# Designing a minibinder for a polyketide cyclase / dehydrase

The target is a polyketide cyclase / dehydrase and lipid transport protein from Thermoactinomycetaceae.

Target sequence: MHFTLETEVQTSKEQLFDCLTTEGSLKRWIPPLVRMDYENMAEENSWNGTQFTLHLRPGRKVRMVRGEIVAYRRPELFGVRLYLRSNNIVDLFCDLKEEQGKVYLQCDCEVSNAEGVGGVMGRWSAWQVRRVLASRLKDLKSITEERSISA

Starting binder: INFVLYYFAEFFAQMDEETAERFQELFQKVYDELAEENPGGYDEDNEEDQVELFTEIFRRMKPQLSPEVVELFERLLEDLEEEAA

The two are predicted to dock like this:
Amino acid sequence: MHFTLETEVQTSKEQLFDCLTTEGSLKRWIPPLVRMDYENMAEENSWNGTQFTLHLRPGRKVRMVRGEIVAYRRPELFGVRLYLRSNNIVDLFCDLKEEQGKVYLQCDCEVSNAEGVGGVMGRWSAWQVRRVLASRLKDLKSITEERSISA
Amino acid sequence: INFVLYYFAEFFAQMDEETAERFQELFQKVYDELAEENPGGYDEDNEEDQVELFTEIFRRMKPQLSPEVVELFERLLEDLEEEAA
Repeated sequence: MHFTLETEVQTSKEQLFDCLTTEGSLKRWIPPLVRMDYENMAEENSWNGTQFTLHLRPGRKVRMVRGEIVAYRRPELFGVRLYLRSNNIVDLFCDLKEEQGKVYLQCDCEVSNAEGVGGVMGRWSAWQVRRVLASRLKDLKSITEERSISA
Repeated sequence: INFVLYYFAEFFAQMDEETAERFQELFQKVYDELAEENPGGYDEDNEEDQVELFTEIFRRMKPQLSPEVVELFERLLEDLEEEAA
């Protein structure tokens, strides 16, 4: 199940990309995020194929979400795959295009299941993921624009 | 969101497709009404808020649900509360 979200951020491509990809910045627009652990700790080189674990505290418990970076071309393209419970997979691709001090962020999202859960459950899953992502992108815009103004 | 996707998969599997479609449509309608009444009142990233939101949606939907679906939804909400606790 596929959907696209778009937003406009008054910043530079480099600043927005770093907000999308840097743990310190992620914590500002993803409040439940406690930390990220990278399995291979490839700090300076190819990020494609890098596996990570998100540690989130959305309530009283810490939840872990495994993921993989599947596209990385700073400052224009960032893609991840998230492995959710019950074999649900979220693929998220962020494409950045800068124009006159604005960046158009296009997030293409695919929500799928390895067991091929169809119909209503597929639409339900996409609806849930979409509303969460839309909320997070709104905060991303606010935080990134606040940084740009301060700079 | 992760635990919501897990528990709702079992929930929908226990009903026929037509019933699941009508449930989903009504659920989303009630959600939209609540979101319009209180914008930002429920944090999508907060598990307690999501349990509270789904409980209120259930209360509004209940008169329009069959007794069988009501029981399934009550069990779903109990599971979500335990998972979040």

Every structure and binding effect here is computed, not measured.

## The aromatic face and the basic patch

Q: Trial 1 swaps the binder's tyrosine 6 to histidine in helix 1 and phenylalanine 27 to asparagine in helix 2. What happens?

A: The pair comes out far behind in the prediction, so the starting design remains the baseline. Tyr6 lay against target Arg85, and Phe27 against target Trp124 and Trp127; the variant cannot be placed reliably. Small, polar asparagine probably suits tryptophans poorly, but the two effects cannot be separated.

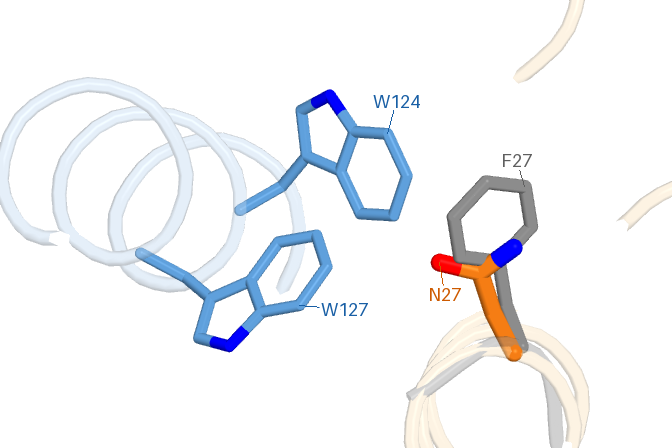
Phenylalanine 27 (gray) to asparagine (orange), overlaid on the baseline pose, with target Trp124 and Trp127 in blue. Throughout, dashed lines are the polar contacts of just the one model drawn; a bond that most other predictions lack is treated as absent in the text.

Q: What comes of trial 2, glutamate 48 to aspartate in helix 3?

A: Predicted binding is about unchanged, and the baseline stays. Glu48 forms a salt bridge with target Arg60, which the shorter aspartate hardly reaches. That bridge appears to contribute little.

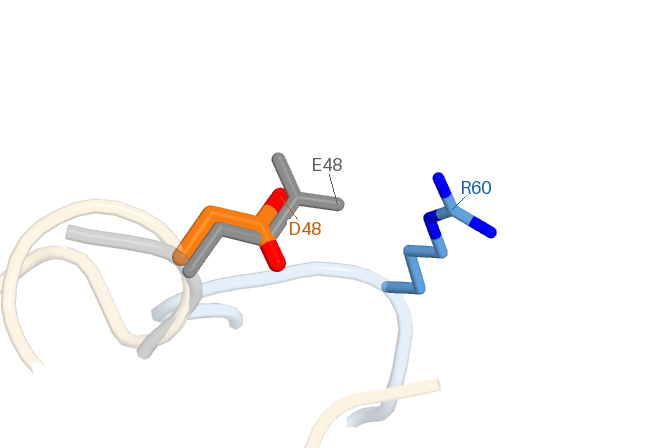
Glutamate 48 to aspartate, with target Arg60.

Q: Trial 3 changes phenylalanine 3 to arginine in helix 1. How does it fare?

A: It underperforms badly in silico and is dropped. Phe3 only grazes target Arg85, yet the variant has no dependable pose. Losing the ring may unsettle the binder, and nearby target arginines may repel the added charge.

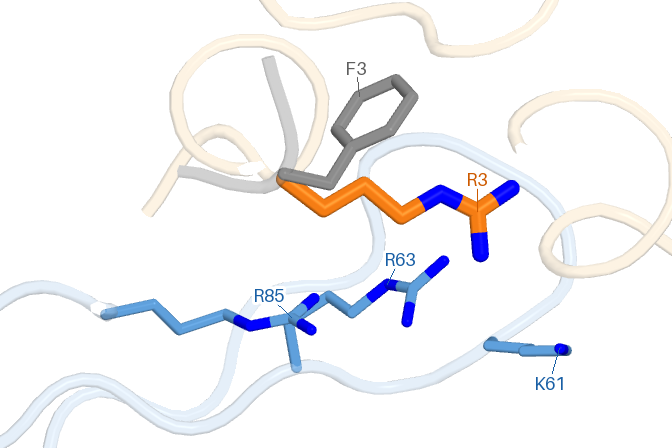
Phenylalanine 3 to arginine, overlaid beside target Lys61, Arg63 and Arg85.

Q: Trial 4 combines phenylalanine 12 to aspartate in helix 1 with alanine 85 to glutamate at the binder's C-terminus. What is the effect?

A: The predicted effect is strongly negative, and neither swap stays. Phe12 nestled against target Val120, Met121 and Trp124, while Ala85 made a backbone hydrogen bond to target Lys61. The variant's placement is uncertain. Burying a charge among hydrophobic residues is probably costly, though either swap could be responsible.

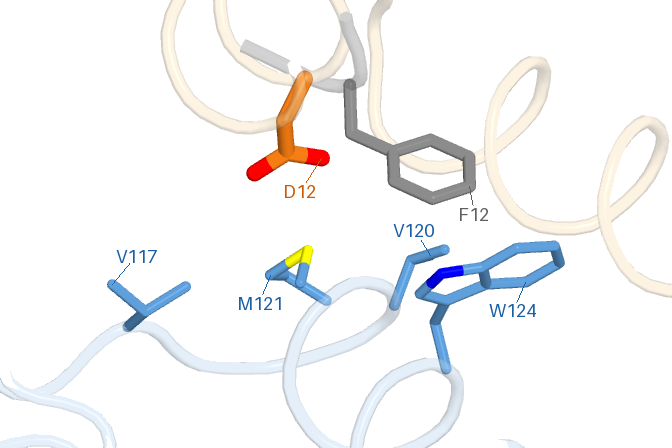
Phenylalanine 12 to aspartate, overlaid beside target Val117, Val120, Met121 and Trp124.

Q: And trial 5, asparagine 2 to leucine in helix 1?

A: It is predicted to impair binding, so Asn2 stays. Asparagine touches target Leu84 and Arg85 and hydrogen-bonds to the latter's backbone. Leucine instead meets target Val65, Leu82 and Leu84 in a different pose. Its hydrophobic contacts apparently do not repay the loss of a bond that helps position the binder.

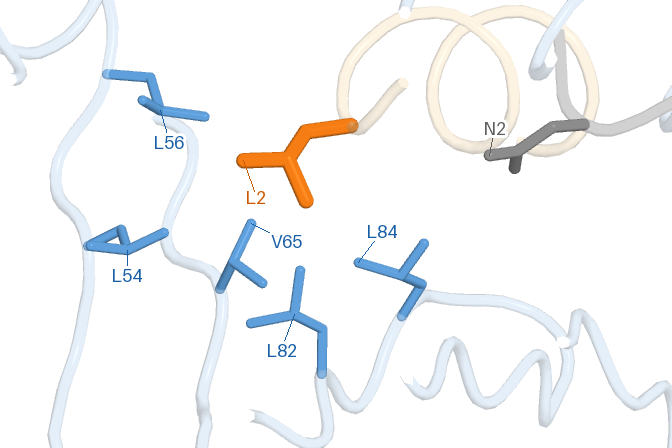
Asparagine 2 to leucine, overlaid in the variant's pose, with target Leu54, Leu56, Val65, Leu82 and Leu84.

## The central loop and helix 4

Q: Trial 6 swaps glutamate 44 to proline in the loop before helix 3, and glutamate 83 to aspartate in helix 4. Which way does it go?

A: It comes out ahead in the prediction and becomes the baseline. Pro44 rests on target Val132 and Ser135, giving up glutamate's hydrogen bond to that serine and its contact with target Arg131. Asp83 keeps the backbone hydrogen bonds to target Lys61 and Arg63, while its salt bridges shift from Arg63 and Arg85 to Lys61 and Arg63. A stiffer loop or a better-placed acid could explain the gain; neither is tested alone.

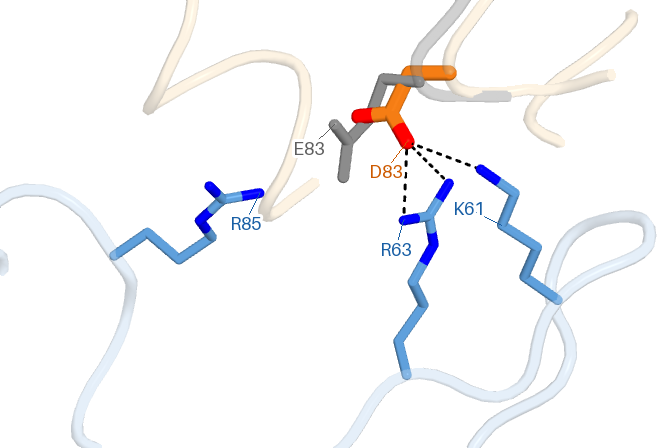
Glutamate 83 to aspartate, with target Lys61, Arg63 and Arg85.

## Around the target's tryptophans

Q: What does trial 7, phenylalanine 8 to tryptophan in helix 1, do?

A: It falls far behind in the prediction and is discarded. Phe8 sits against target Trp124, whereas the variant finds no convincing arrangement. The larger ring may not fit.

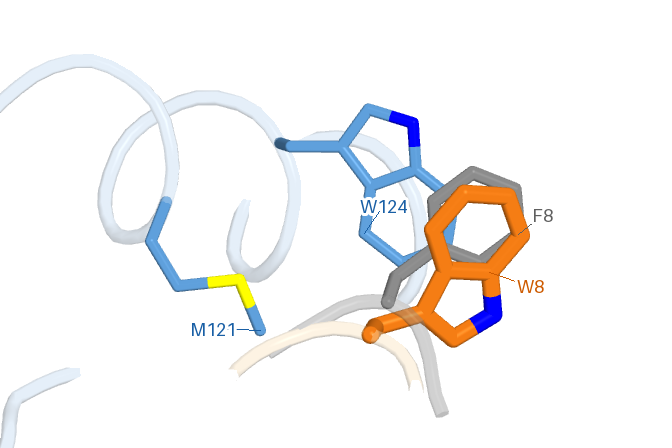
Phenylalanine 8 to tryptophan, overlaid beside target Met121 and Trp124.

Q: Trial 8 takes glutamine 28 to arginine in helix 2. How does it compare?

A: It is about level in silico, so Gln28 remains. Arginine preserves the contact with target Trp127 and adds a hydrogen bond to the backbone of target Arg123. Contacts elsewhere come and go, with no evident net benefit.

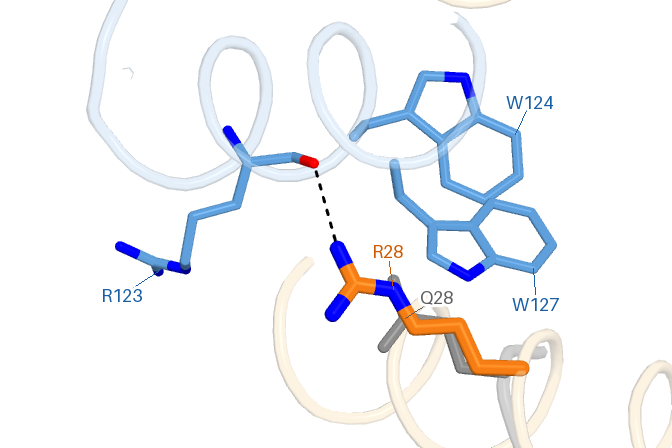
Glutamine 28 to arginine, with target Arg123, Trp124 and Trp127.

Q: Trial 9 pairs phenylalanine 27 to histidine in helix 2 with glutamate 47 to lysine in helix 3. What follows?

A: The pair is predicted to impair binding severely and is dropped. Phe27 touched target Trp127; Glu47 lay along target Pro58 and Gly59 and formed a salt bridge with Arg63. No trustworthy pose emerges afterward. A more polar ring, repulsion between lysine and arginine, or both may be responsible.

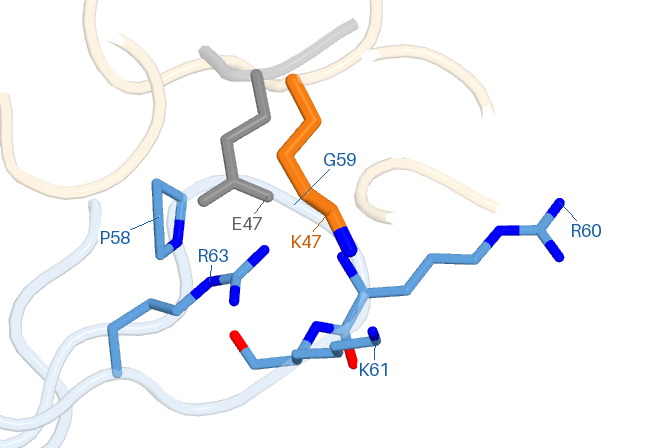
Glutamate 47 to lysine, overlaid beside target Pro58, Gly59, Arg60, Lys61 and Arg63.

## Helix 1 and the interface rim

Q: How does trial 10, tyrosine 6 to proline in helix 1, turn out?

A: It outperforms the baseline in silico and replaces it. Pro6 still touches target Arg85, so that contact needs no aromatic ring. Binder Asp83 gains a salt bridge to the same arginine, and binder Phe27 regains target Trp124, which binder Val4 and Leu5 release. Proline usually disrupts helices, but this near the helix's start it may allow useful repacking.

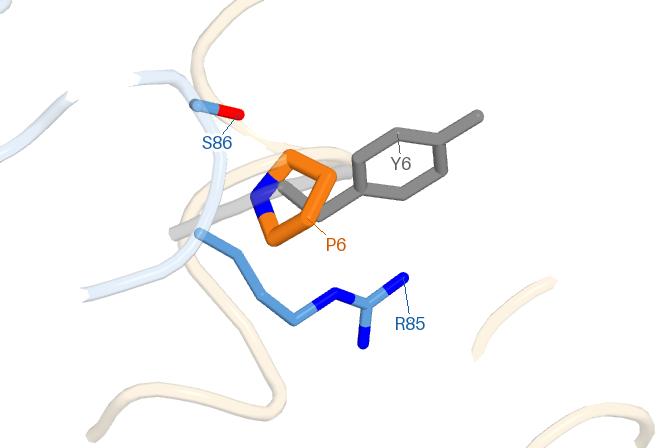
Tyrosine 6 to proline, with target Arg85 and Ser86.

Q: Trial 11 swaps aspartate 45 to methionine in the central loop. What is the result?

A: A large negative effect is predicted, and Asp45 stays. Both side chains touch target Pro32 and Arg136. Methionine also reaches target Ile30 and Val132 but cannot form the salt bridge with Arg136, and binder Asn2 loses its hydrogen bond too. Those polar links seem to outweigh the new contacts.

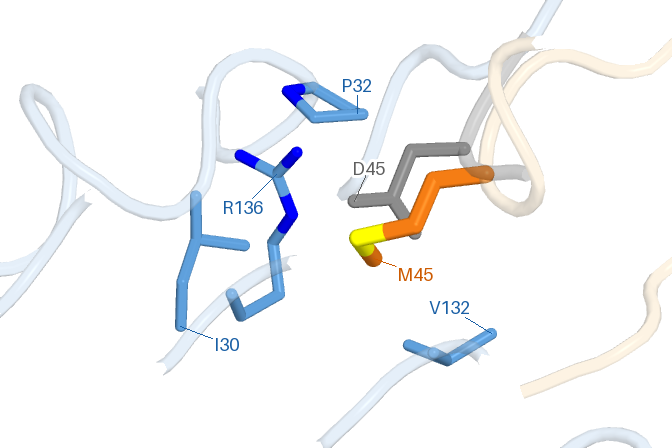
Aspartate 45 to methionine, with target Ile30, Pro32, Val132 and Arg136.

Q: What about trial 12, glutamate 17 to lysine in helix 2?

A: It underperforms by a wide margin in silico and is set aside. Glu17 merely brushes target Val120, and the variant cannot be positioned with confidence, so contacts do not explain the loss. Repulsion from nearby target Arg123 is one possibility.

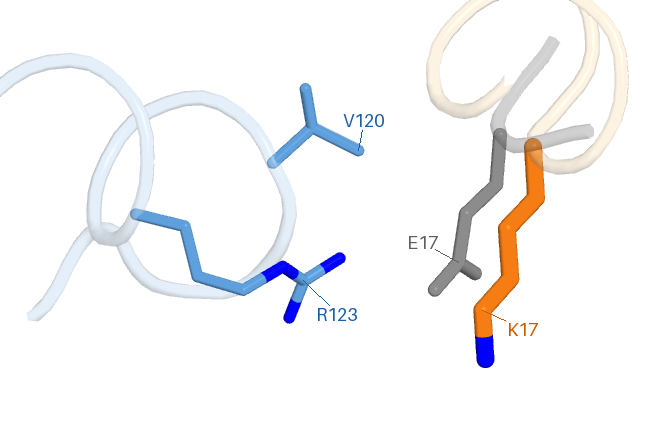
Glutamate 17 to lysine, overlaid beside target Val120 and Arg123.

Q: Trial 13 changes valine 4 to threonine in helix 1. Where does it land?

A: The predicted effect is positive, and Thr4 joins the baseline. Val4 scarcely reached target Gln128, and threonine has no lasting target contact. The benefit may be indirect: binder Leu5 and Phe8 now meet target Met121, and binder Pro44 meets target Arg131, although binder Ile1 loses some packing.

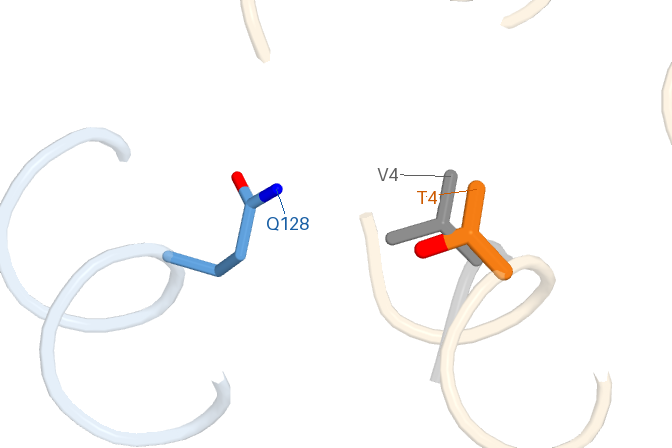
Valine 4 to threonine, with target Gln128.

Q: In trial 14, the swap is phenylalanine 3 to leucine in helix 1. How does it do?

A: It comes out behind in the prediction, leaving Phe3 in place. Either residue only skims target Arg63 and Arg85, but with leucine, binder Pro44 loses target Arg131 and binder Glu47 loses target Gly59. Together with trial 3, this suggests that the ring supports the binder's shape.

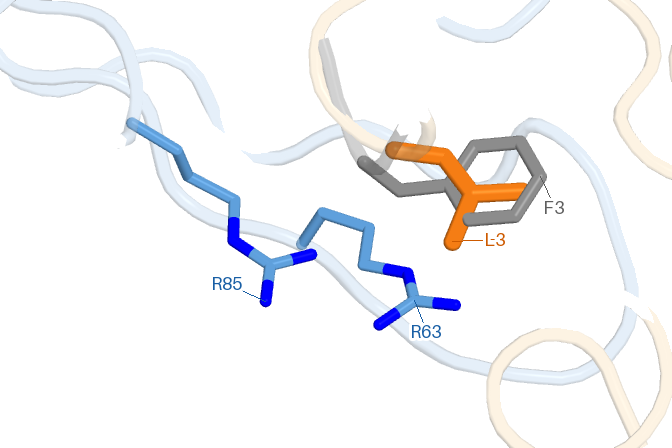
Phenylalanine 3 to leucine, with target Arg63 and Arg85.

Q: What happens in trial 15, glutamate 48 to lysine in helix 3?

A: The predicted effect is roughly neutral, and the baseline stands. Glu48 by now hardly touches target Arg60, and lysine has no steady target partner. As in trial 2, this position seems permissive.

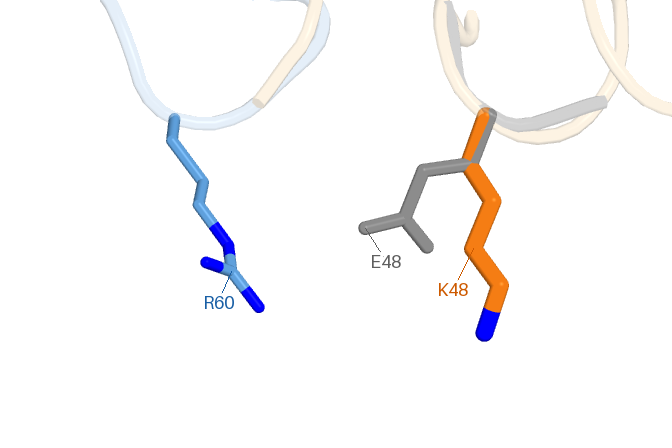
Glutamate 48 to lysine, with target Arg60.

Q: Trial 16 swaps isoleucine 1 to aspartate at the binder's N-terminus. What is the outcome?

A: It roughly ties in silico and is not adopted. Ile1 leans on target Gln128 and Val132; aspartate only grazes these and Arg131. This terminal packing appears dispensable.

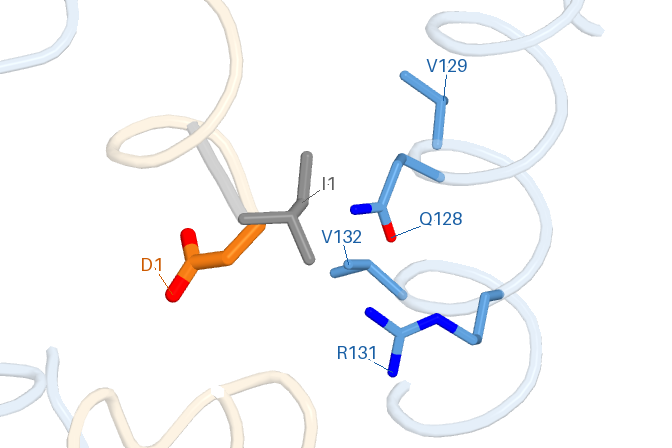
Isoleucine 1 to aspartate, with target Gln128, Val129, Arg131 and Val132.

## The whole interface

The best design comes out far ahead of the start in the prediction. It carries valine 4 to threonine, tyrosine 6 to proline, glutamate 44 to proline and glutamate 83 to aspartate.

Final binder: INFTLPYFAEFFAQMDEETAERFQELFQKVYDELAEENPGGYDPDNEEDQVELFTEIFRRMKPQLSPEVVELFERLLEDLEEDAA

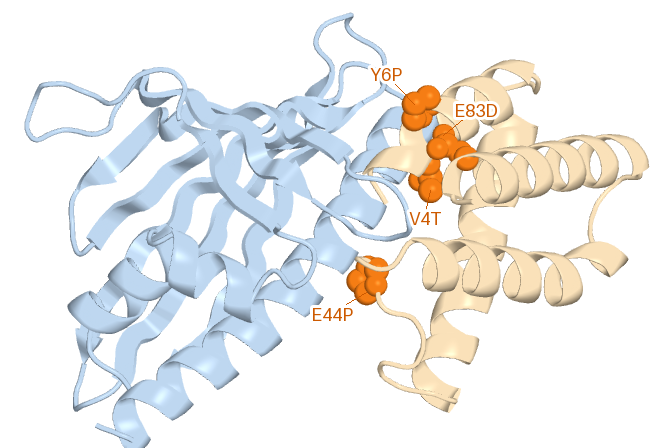
The final complex, with the target pale blue, the binder pale orange and side chains that differ from the start as orange spheres.

The predictions favor a hydrophobic face, with binder Leu5, Phe8, Phe12 and Phe27 covering target Val120, Met121, Trp124 and Trp127. Around it, they favor acids opposite the target's basic residues: binder Asp45 at Arg136, Glu47 at Arg63, and Asp83 at Lys61, Arg63 and Arg85. The binder also fares best with hydrogen-bonding Asn2, aromatic Phe3, polar Thr4 and rigid Pro6, while Pro44 and Asp83 are supported only as a pair.

Binder positions 1, 28 and 48 tolerate the swaps tried. The predictions argue against enlarging Phe8, adding positive charge at positions 3 or 17, and trading the polar links of Asn2 or Asp45 for hydrophobic contact. Paired swaps also suggest, less firmly, avoiding polar residues at positions 12 and 27 and lysine at 47.